# Fitting a nanobody to the NHR domain of NEURL3

The surface this nanobody covers is a short, acidic helix flanked by loops bearing prolines and aromatic rings. It belongs to the NHR domain of human NEURL3, an E3 ubiquitin ligase. All structures and binding effects here are computed, not measured.

Target: ALRFHAEAKGAQVRLDTRGCIAHRRTTFHDGIVFSQRPVRLGERVALRVLREESGWCGGLRVGFTRLDPACVSVPSLPPFLCPDLEEQSPTWAAVLPEGCALTGDLVRFWVDRRGCLFAKVNAGCRLLLREGVPVGAPLWAVMDVYGTTKAIELLDP

Starting nanobody: EVQLVESGGGVVQPGGSLRLSCAASGFTLSSTSMYWYRQAAGIERELIASISRRGYIEYVDSVKGRFTISRDNSENTMYLQMNSLRAEDTGLYYCTASTLSFPPAIFNFNLYWGQGTLVTVSS

Predicted complex (target, then binder):
């Protein structure tokens, strides 16, 4: 099962003791989190949006990275997954469409053998978020508890 | 040697405007991410605006629609146009630029900091 990496996280992120829930404290930014291990190709990363916060524009960002979280020097991640971490590391991410990532939503995302990043929200249709994710070496899941998304919980598959 | 020098701060009444400048030397400002932070007395510095290497822009919601970040590559200068200023905008404004070069063996996001320019919005 996936958990959040305990140390490589945005400065505003608090994790629960099991590493399953990530909650952003007070800012709209500094909410980057990683899976604790690489994903397998096609492995669905499943999360539930636990809380929204009004007063911000835009929400949850999801993707995959070659950046091993064990190689992130404490304390520093940039404020934003999109565009900052994407520009500063081998990272491929996307913002979910408008109306997705509402409180209670089940979000699943994954990368396939062709390097396509997909998501599925609740029982909805599969969404192609982007292409071009290189798939010949390990990838970690990366998420940004950004803006209107205040807390997320990683779920067992 | 990397230097960032802010200017343009001053005293302004509520509803007024100021334009802050950040002159960069020792690097090309379009080669890195740049940020404006502000610090009110007694609180931590807060990020208020950013411009990425590729020109993507983010703002904290409290300044959206009032502040505009921009850069002039020919002058190697970043700007913050501040309109409709409010008392809560009072503080020391810092220009910053990312220290990263790509790709690092150990990822370590850090910032070069200017010395700051003071903005006072008095009622």
């Amino acid at each position: 099962a996936l958990r959040f990496h305990a140390e490589a996280k945005g400065a505003q992120v608090r994790l629960d003791t099991r590493g399953c829930i990530a909650h952003r404290r007070t800012t709209f930014h500094d909410g980057i989190v990683f899976s604790q291990r690489p994903v397998r190709l096609g492995e669905r990363v499943a999360l539930r949006v636990l809380r929204e916060e009004s007063g911000w524009c835009g929400g949850l960002r999801v993707g995959f990275t070659r950046l091993d979280p064990a190689c992130v020097s404490v304390p520093s991640l940039p404020p934003f997954l999109c565009p900052d971490l994407e520009e500063q590391s081998p990272t491929w991410a996307a913002v979910l469409p408008e109306g997705c990532a509402l409180t209670g939503d089940l979000v699943r995302f994954w990368v396939d053998r062709r390097g396509c990043l997909f998501a599925k929200v609740n029982a909805g249709c599969r969404l192609l978020l982007r292409e071009g994710v290189p798939v010949g070496a390990p990838l970690w899941a990366v998420m940004d508890v950004y803006g209107t998304t205040k807390a997320i919980e990683l779920l067992d598959p | 040697e990397v230097q960032l020098v802010e200017s343009g701060g001053g005293v302004v009444q509520p509803g007024g405007s100021l334009r802050l400048s950040c002159a960069a030397s020792g690097f090309t400002l379009s080669s890195t991410s740049m940020y404006w932070y502000r610090q009110a007395a007694g609180i931590e510095r807060e990020l208020i605006a950013s411009i990425s290497r590729r020109g993507y822009i983010e703002y904290v919601d409290s300044v959206k629609g009032r502040f505009t970040i921009s850069r002039d590559n020919s002058e190697n200068t970043m700007y913050l146009q501040m309109n409709s200023l409010r008392a809560e905008d009072t503080g020391l404004y810092y220009c910053t630029a990312s220290t990263l070069s790509f790709p690092p063996a150990i990822f370590n996001f850090n910032l070069y900091w200017g010395q700051g320019t003071l903005v006072t919005v008095s009622s």

Numbering runs sequentially along each chain, without an antibody scheme. Initially, the binder's CDR1 and CDR2 loops meet the target helix, Pro83 to Gln88, while CDR3 reaches across the stretch from Leu67 to Ser89. Every replacement is in the binder, made on the current lead, the best design so far.

## 1. Positions 53 and 107

Arg53's backbone hydrogen-bonds to target Glu87, and Phe107 nestles among target Leu67, Val72, Leu77, Pro78 and Leu85. Is predicted binding enhanced by isoleucine in place of Arg53 and tyrosine in place of Phe107?

No, it is diminished. Ile53 keeps the backbone bond, but Tyr107 packs against Leu67 alone. Its hydroxyl may be awkward to accommodate in this version of the loop.

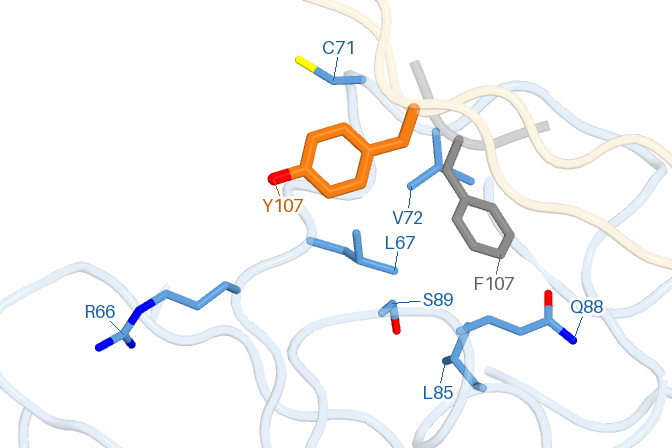
Tyrosine (orange) in place of Phe107 (gray), with target Leu67, Val72 and Leu85 in blue. Only one of the repeated predictions is pictured each time, with dashes for its possible hydrogen bonds; a bond that most other predictions lack is treated as absent in the text.

## 2. Positions 106 and 107

Ile106 rests on target Cys71, beside Phe107's hydrophobic niche. Should we expect lysine in place of Ile106 and tyrosine in place of Phe107 to keep, gain or lose binding?

This variant likely loses binding. Lys106 still meets Cys71, while Tyr107 gives up target Leu77, Pro78 and Leu85, a plausible cost.

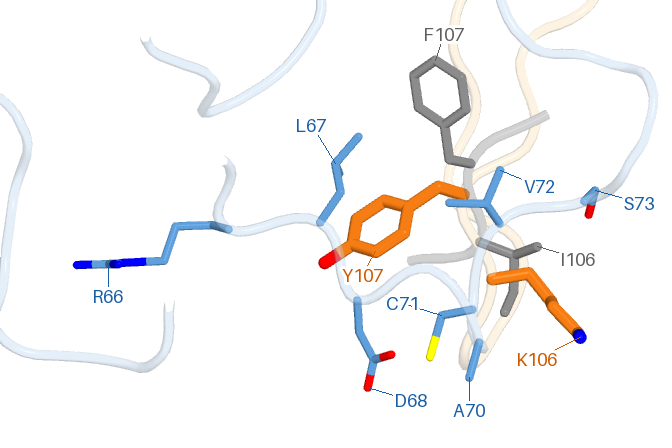
Lysine and tyrosine in place of Ile106 and Phe107, near target Leu67, Cys71 and Val72.

## 3. Positions 107 and 109

Phe109 lies along target Ser76 to Pro79, sharing Leu77 and Pro78 with Phe107. Would tyrosine in place of Phe107 and tryptophan in place of Phe109 raise or lower predicted binding?

Raise it, most likely, and both carry forward. Tyr107 now retains most of the niche and hydrogen-bonds to target Gln88, while Trp109 covers Leu77 to Pro79. The larger neighbor may help seat the tyrosine, though neither is tested alone.

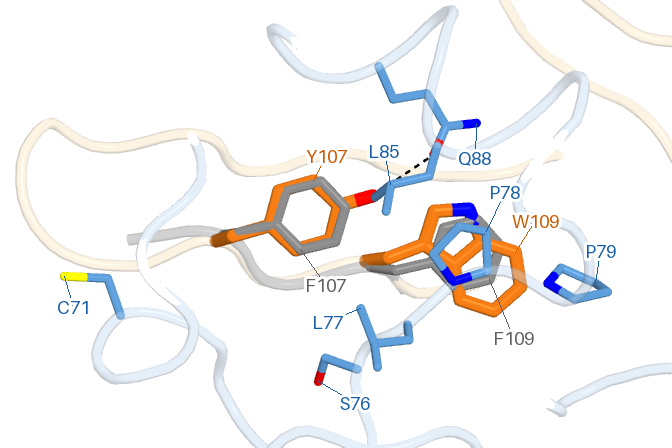
Tyrosine and tryptophan in place of Phe107 and Phe109, near target Leu77, Pro78 and Gln88.

## 4. Positions 53 and 58

Arg53 contacts target Glu87, while Glu58 touches target Phe80 and bonds with Arg61 and Tyr146. Is modelled binding enhanced by isoleucine in place of both Arg53 and Glu58?

Yes, and this variant becomes the current lead. Ile53 leans on target Gln88, and Ile58 on Phe28 and Phe80. Those rings may favor a hydrophobic partner enough to repay the lost salt bridge.

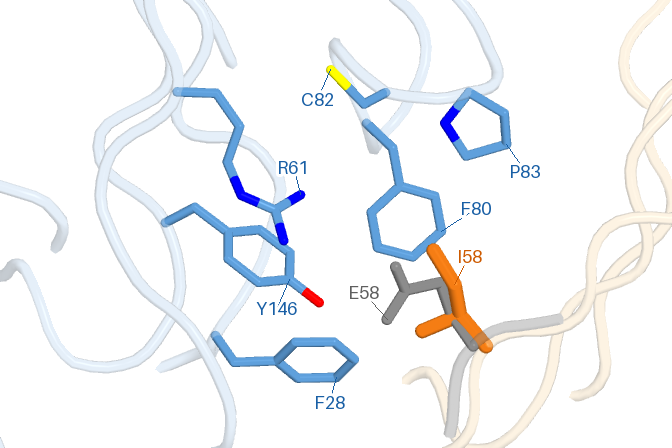
Isoleucine in place of Glu58, near target Phe28, Arg61 and Phe80.

## 5. Positions 35 and 106

Tyr35 covers target Pro79 and Phe80 and hydrogen-bonds to Asp84; Ile106 touches target Cys71 and Ser73. With leucine in place of both Tyr35 and Ile106, is binding expected to hold, grow or fall?

It likely falls. Leu106 retains Cys71, but Leu35 only grazes Pro79. Losing tyrosine's reach and hydroxyl is the probable cause.

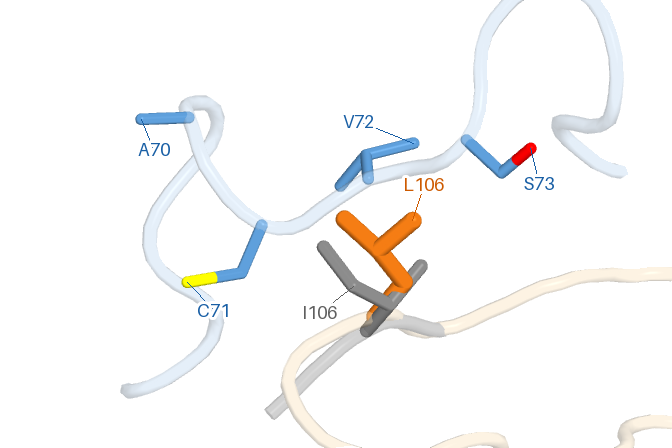
Leucine in place of Ile106, near target Cys71 and Ser73.

## 6. Positions 56 and 109

Tyr56 sits on target Pro83, and Trp109 spans target Ser76 to Pro78, Leu85 and Gln88. Would histidine in place of Tyr56 and glutamine in place of Trp109 raise or lower predicted binding?

Lower it, most likely. His56 keeps Pro83 and adds a hydrogen bond to target Glu87, but Gln109 holds only Ser76, suggesting that the broad ring is missed.

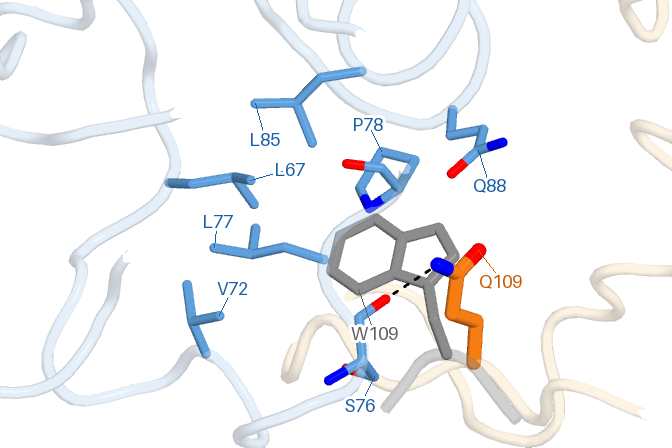
Glutamine in place of Trp109, near target Ser76, Leu77 and Pro78.

## 7. Positions 56 and 98

Tyr56 still rests on target Pro83, while Ser98 has no lasting partner. Is predicted binding enhanced by arginine in place of Tyr56 and glycine in place of Ser98?

Yes, and both join the current lead. Arg56 keeps Pro83 and forms salt bridges with target Glu86 and Glu87. Binder Gly98, Thr99 and Leu100 all hydrogen-bond to target Gln88. Charge pairing, a more pliable backbone or both could be responsible.

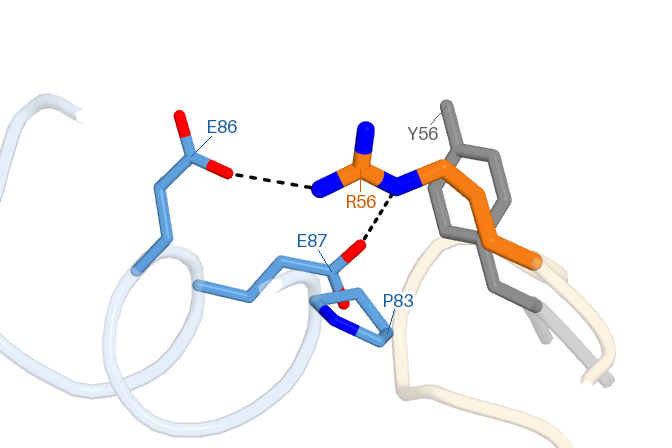
Arginine in place of Tyr56, near target Pro83, Glu86 and Glu87.

## 8. Positions 99 and 106

Thr99 hydrogen-bonds to target Gln88, and Ile106 touches target Ser73. Are serine in place of Thr99 and arginine in place of Ile106 expected to keep, gain or lose binding?

They likely keep it, and a tie leaves the current lead standing. Ser99 scarcely reaches Gln88, while Arg106 bonds to the target backbone at Ala70 and Val72, perhaps compensating.

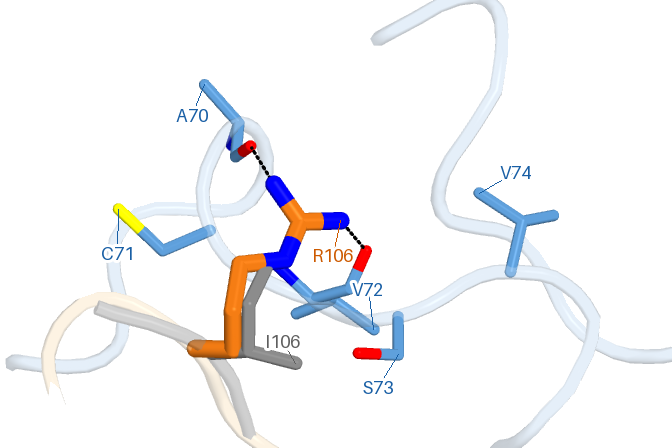
Arginine in place of Ile106, near target Ala70, Cys71 and Val72.

## 9. Positions 33 and 100

Ser33 hydrogen-bonds to target Asp84 and Gln88, and Leu100's backbone also bonds to Gln88. Would threonine in place of Ser33 and glutamine in place of Leu100 raise or lower predicted binding?

Neither, most likely. Both new residues still contact Gln88. The Asp84 and backbone bonds disappear, possibly offset by new CDR3 packing elsewhere.

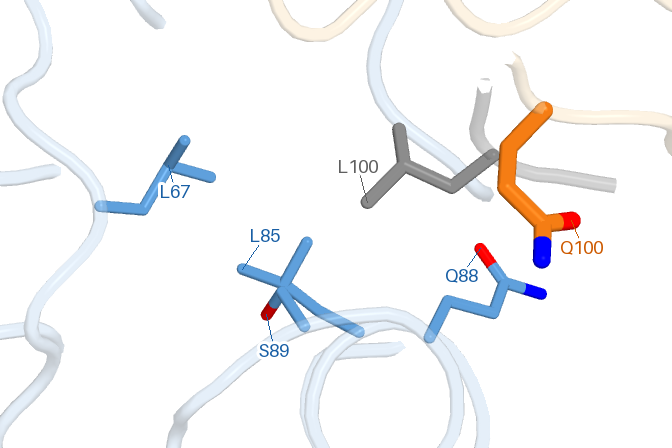
Glutamine in place of Leu100, near target Gln88 and Ser89.

## 10. Positions 99 and 106 again

Thr99 meets target Gln88, and Ile106 target Ser73. Is computed binding enhanced by serine in place of Thr99 and lysine in place of Ile106?

No, it is essentially unaltered. Ser99 lacks the hydrogen bond and Lys106 shifts to target Cys71, suggesting that neither original contact is critical.

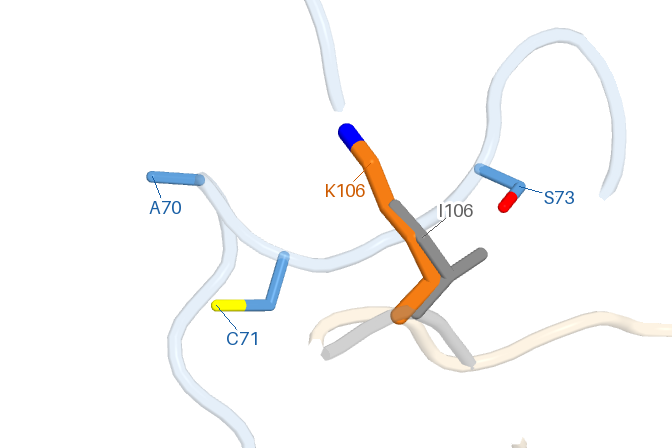
Lysine in place of Ile106, near target Ala70, Cys71 and Ser73.

## 11. Positions 54 and 106

Arg54 lies against target Glu87 and bonds to it through the backbone; Ile106 touches target Ser73. Should we expect leucine in place of Arg54 and lysine in place of Ile106 to keep, gain or lose binding?

They likely keep it. Lys106 moves to target Cys71, and Leu54 preserves both Glu87 contacts, which apparently need no positive charge.

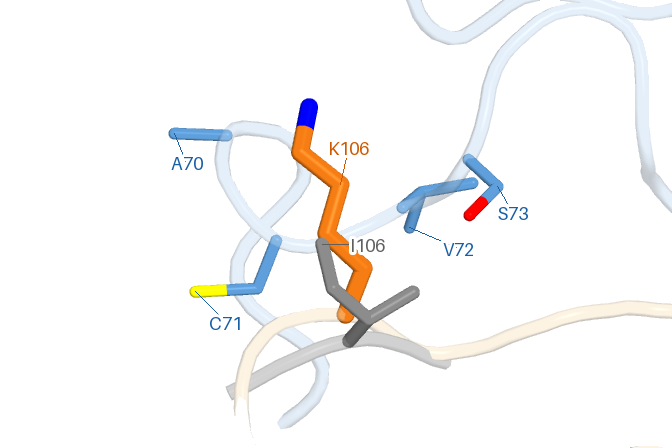
Lysine in place of Ile106, near target Cys71, Val72 and Ser73.

## 12. Positions 52 and 108

Ser52 touches target Pro83 and hydrogen-bonds to Glu87; Asn108 bonds to target Ser73. Would lysine in place of Ser52 and serine in place of Asn108 raise or lower predicted binding?

Lower it, by a large margin. Ser108 keeps its bond. Lys52 gains a salt bridge to target Asp84, but binder Tyr35 loses packing and positions 52 and 53 lose their Glu87 bonds. The long lysine probably crowds a closely fitted site.

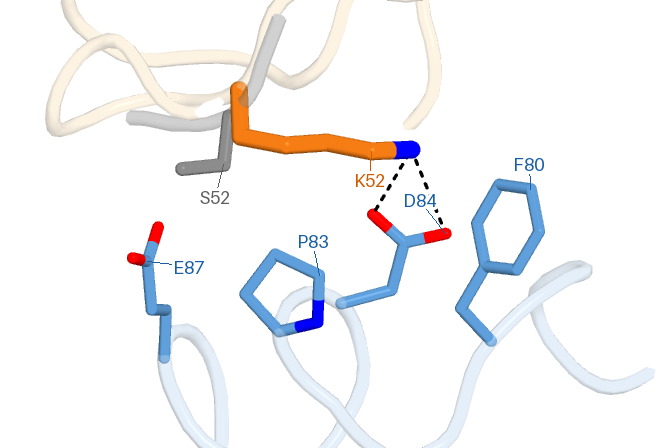
Lysine in place of Ser52, near target Pro83, Asp84 and Glu87.

## 13. Positions 105 and 108

Ala105 brushes target Cys71, and Asn108 hydrogen-bonds to target Ser73. Is predicted binding enhanced by glycine in place of Ala105 and arginine in place of Asn108?

No, it stays about level. Gly105 remains peripheral, and Arg108 trades the bond for packing against Ser73, seemingly at little cost.

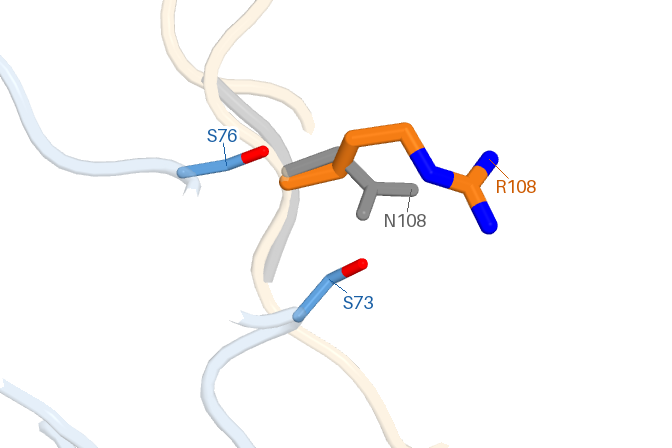
Arginine in place of Asn108, near target Ser73 and Ser76.

## 14. Positions 54 and 99

Arg54 and Thr99 contact target Glu87 and Gln88, respectively. With leucine in place of Arg54 and serine in place of Thr99, is binding expected to hold, grow or fall?

It likely holds. Leu54 again maintains the Glu87 contacts, and Ser99 only skims Gln88, so threonine's hydrogen bond looks dispensable.

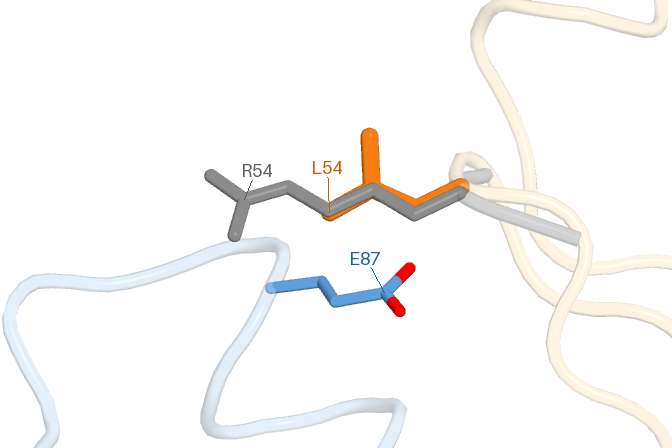
Leucine in place of Arg54, beside target Glu87.

## 15. Positions 58 and 99

Ile58 packs against target Phe28, Phe80 and Pro83; Thr99 bonds to target Gln88. Would glutamate in place of Ile58 and serine in place of Thr99 raise or lower predicted binding?

Lower it, most likely. Glu58 regains its bond to target Tyr146 but leaves Phe28 and Pro83. Since Ser99 is tolerated in other pairings, lost hydrophobic packing at 58 is the likelier cause.

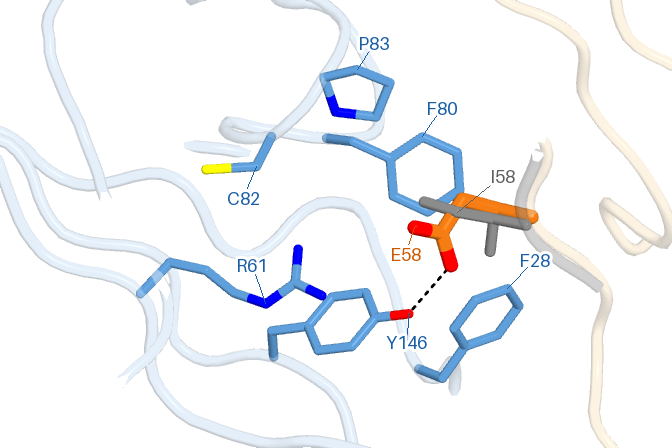
Glutamate in place of Ile58, near target Phe28, Phe80 and Tyr146.

## 16. Positions 100 and 109

Leu100 contacts target Gln88, and Trp109 covers target Ser76 to Pro79. Is modelled binding enhanced by isoleucine in place of Leu100 and leucine in place of Trp109?

No, it is slightly diminished. Ile100 loses the backbone bond to Gln88, and Leu109 reaches only Ser76 and Pro78. Binder Tyr107 picks up target Leu77, Pro78 and Leu85, perhaps softening the loss.

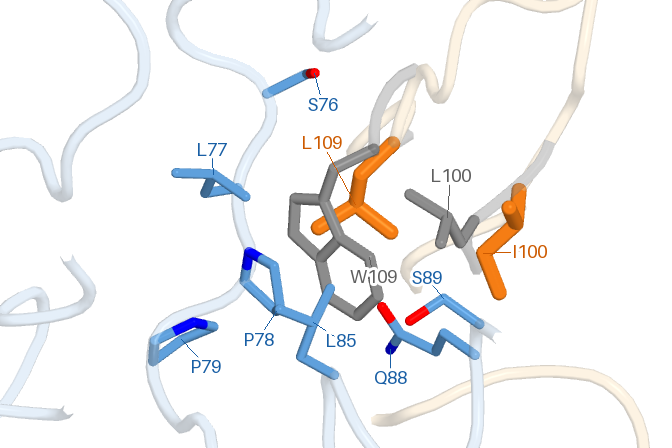
Isoleucine and leucine in place of Leu100 and Trp109, near target Ser76, Pro78 and Gln88.

## 17. Positions 99 and 105

Thr99 bonds to target Gln88, while Ala105 hardly meets target Cys71. Are glutamine in place of Thr99 and tyrosine in place of Ala105 expected to keep, gain or lose binding?

They likely keep it. Both larger side chains make only glancing contact with those same partners, so the added bulk appears to go unused.

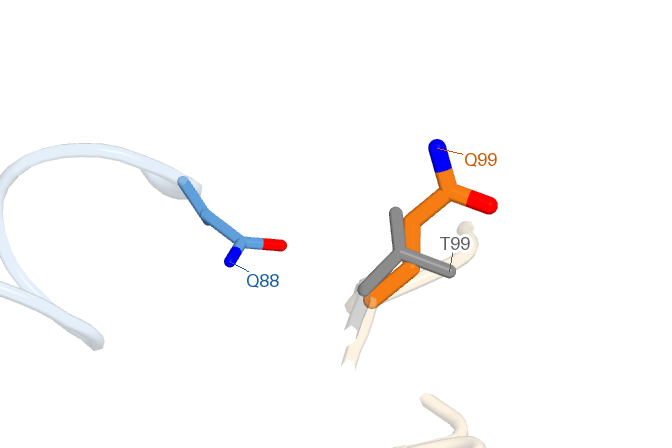
Glutamine in place of Thr99, beside target Gln88.

## What this surface wants

The best design is variant 7, predicted to bind far better than the starting nanobody. It carries Ile53, Arg56, Ile58, Gly98, Tyr107 and Trp109.

Final nanobody: EVQLVESGGGVVQPGGSLRLSCAASGFTLSSTSMYWYRQAAGIERELIASISIRGRIIYVDSVKGRFTISRDNSENTMYLQMNSLRAEDTGLYYCTAGTLSFPPAIYNWNLYWGQGTLVTVSS

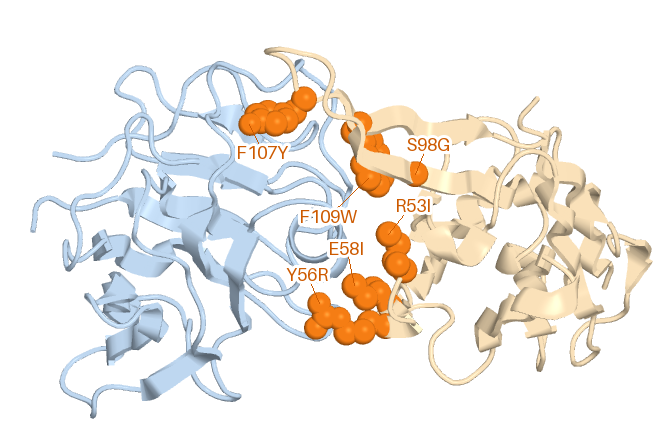
The final complex, with the target pale blue, the binder pale orange and side chains that differ from the start as orange spheres.

Because replacements come in pairs, individual preferences remain inferences. Around the target helix, the predictions favor a binder with tyrosine at 35 for Asp84, a small serine at 52, arginine at 56 for Glu86 and Glu87, and glycine at 98 beside Gln88. On the target loops, they favor a hydrophobic residue at 58 against Phe28 and Phe80, and an aromatic pair at 107 and 109, with tryptophan covering Ser76 to Pro79.

Binder positions 54, 99, 105 and 106 appear tolerant. The predictions argue against lysine at 52, leucine at 35, glutamate at 58, smaller nonaromatic residues at 109, and tyrosine at 107 without Trp109 alongside it.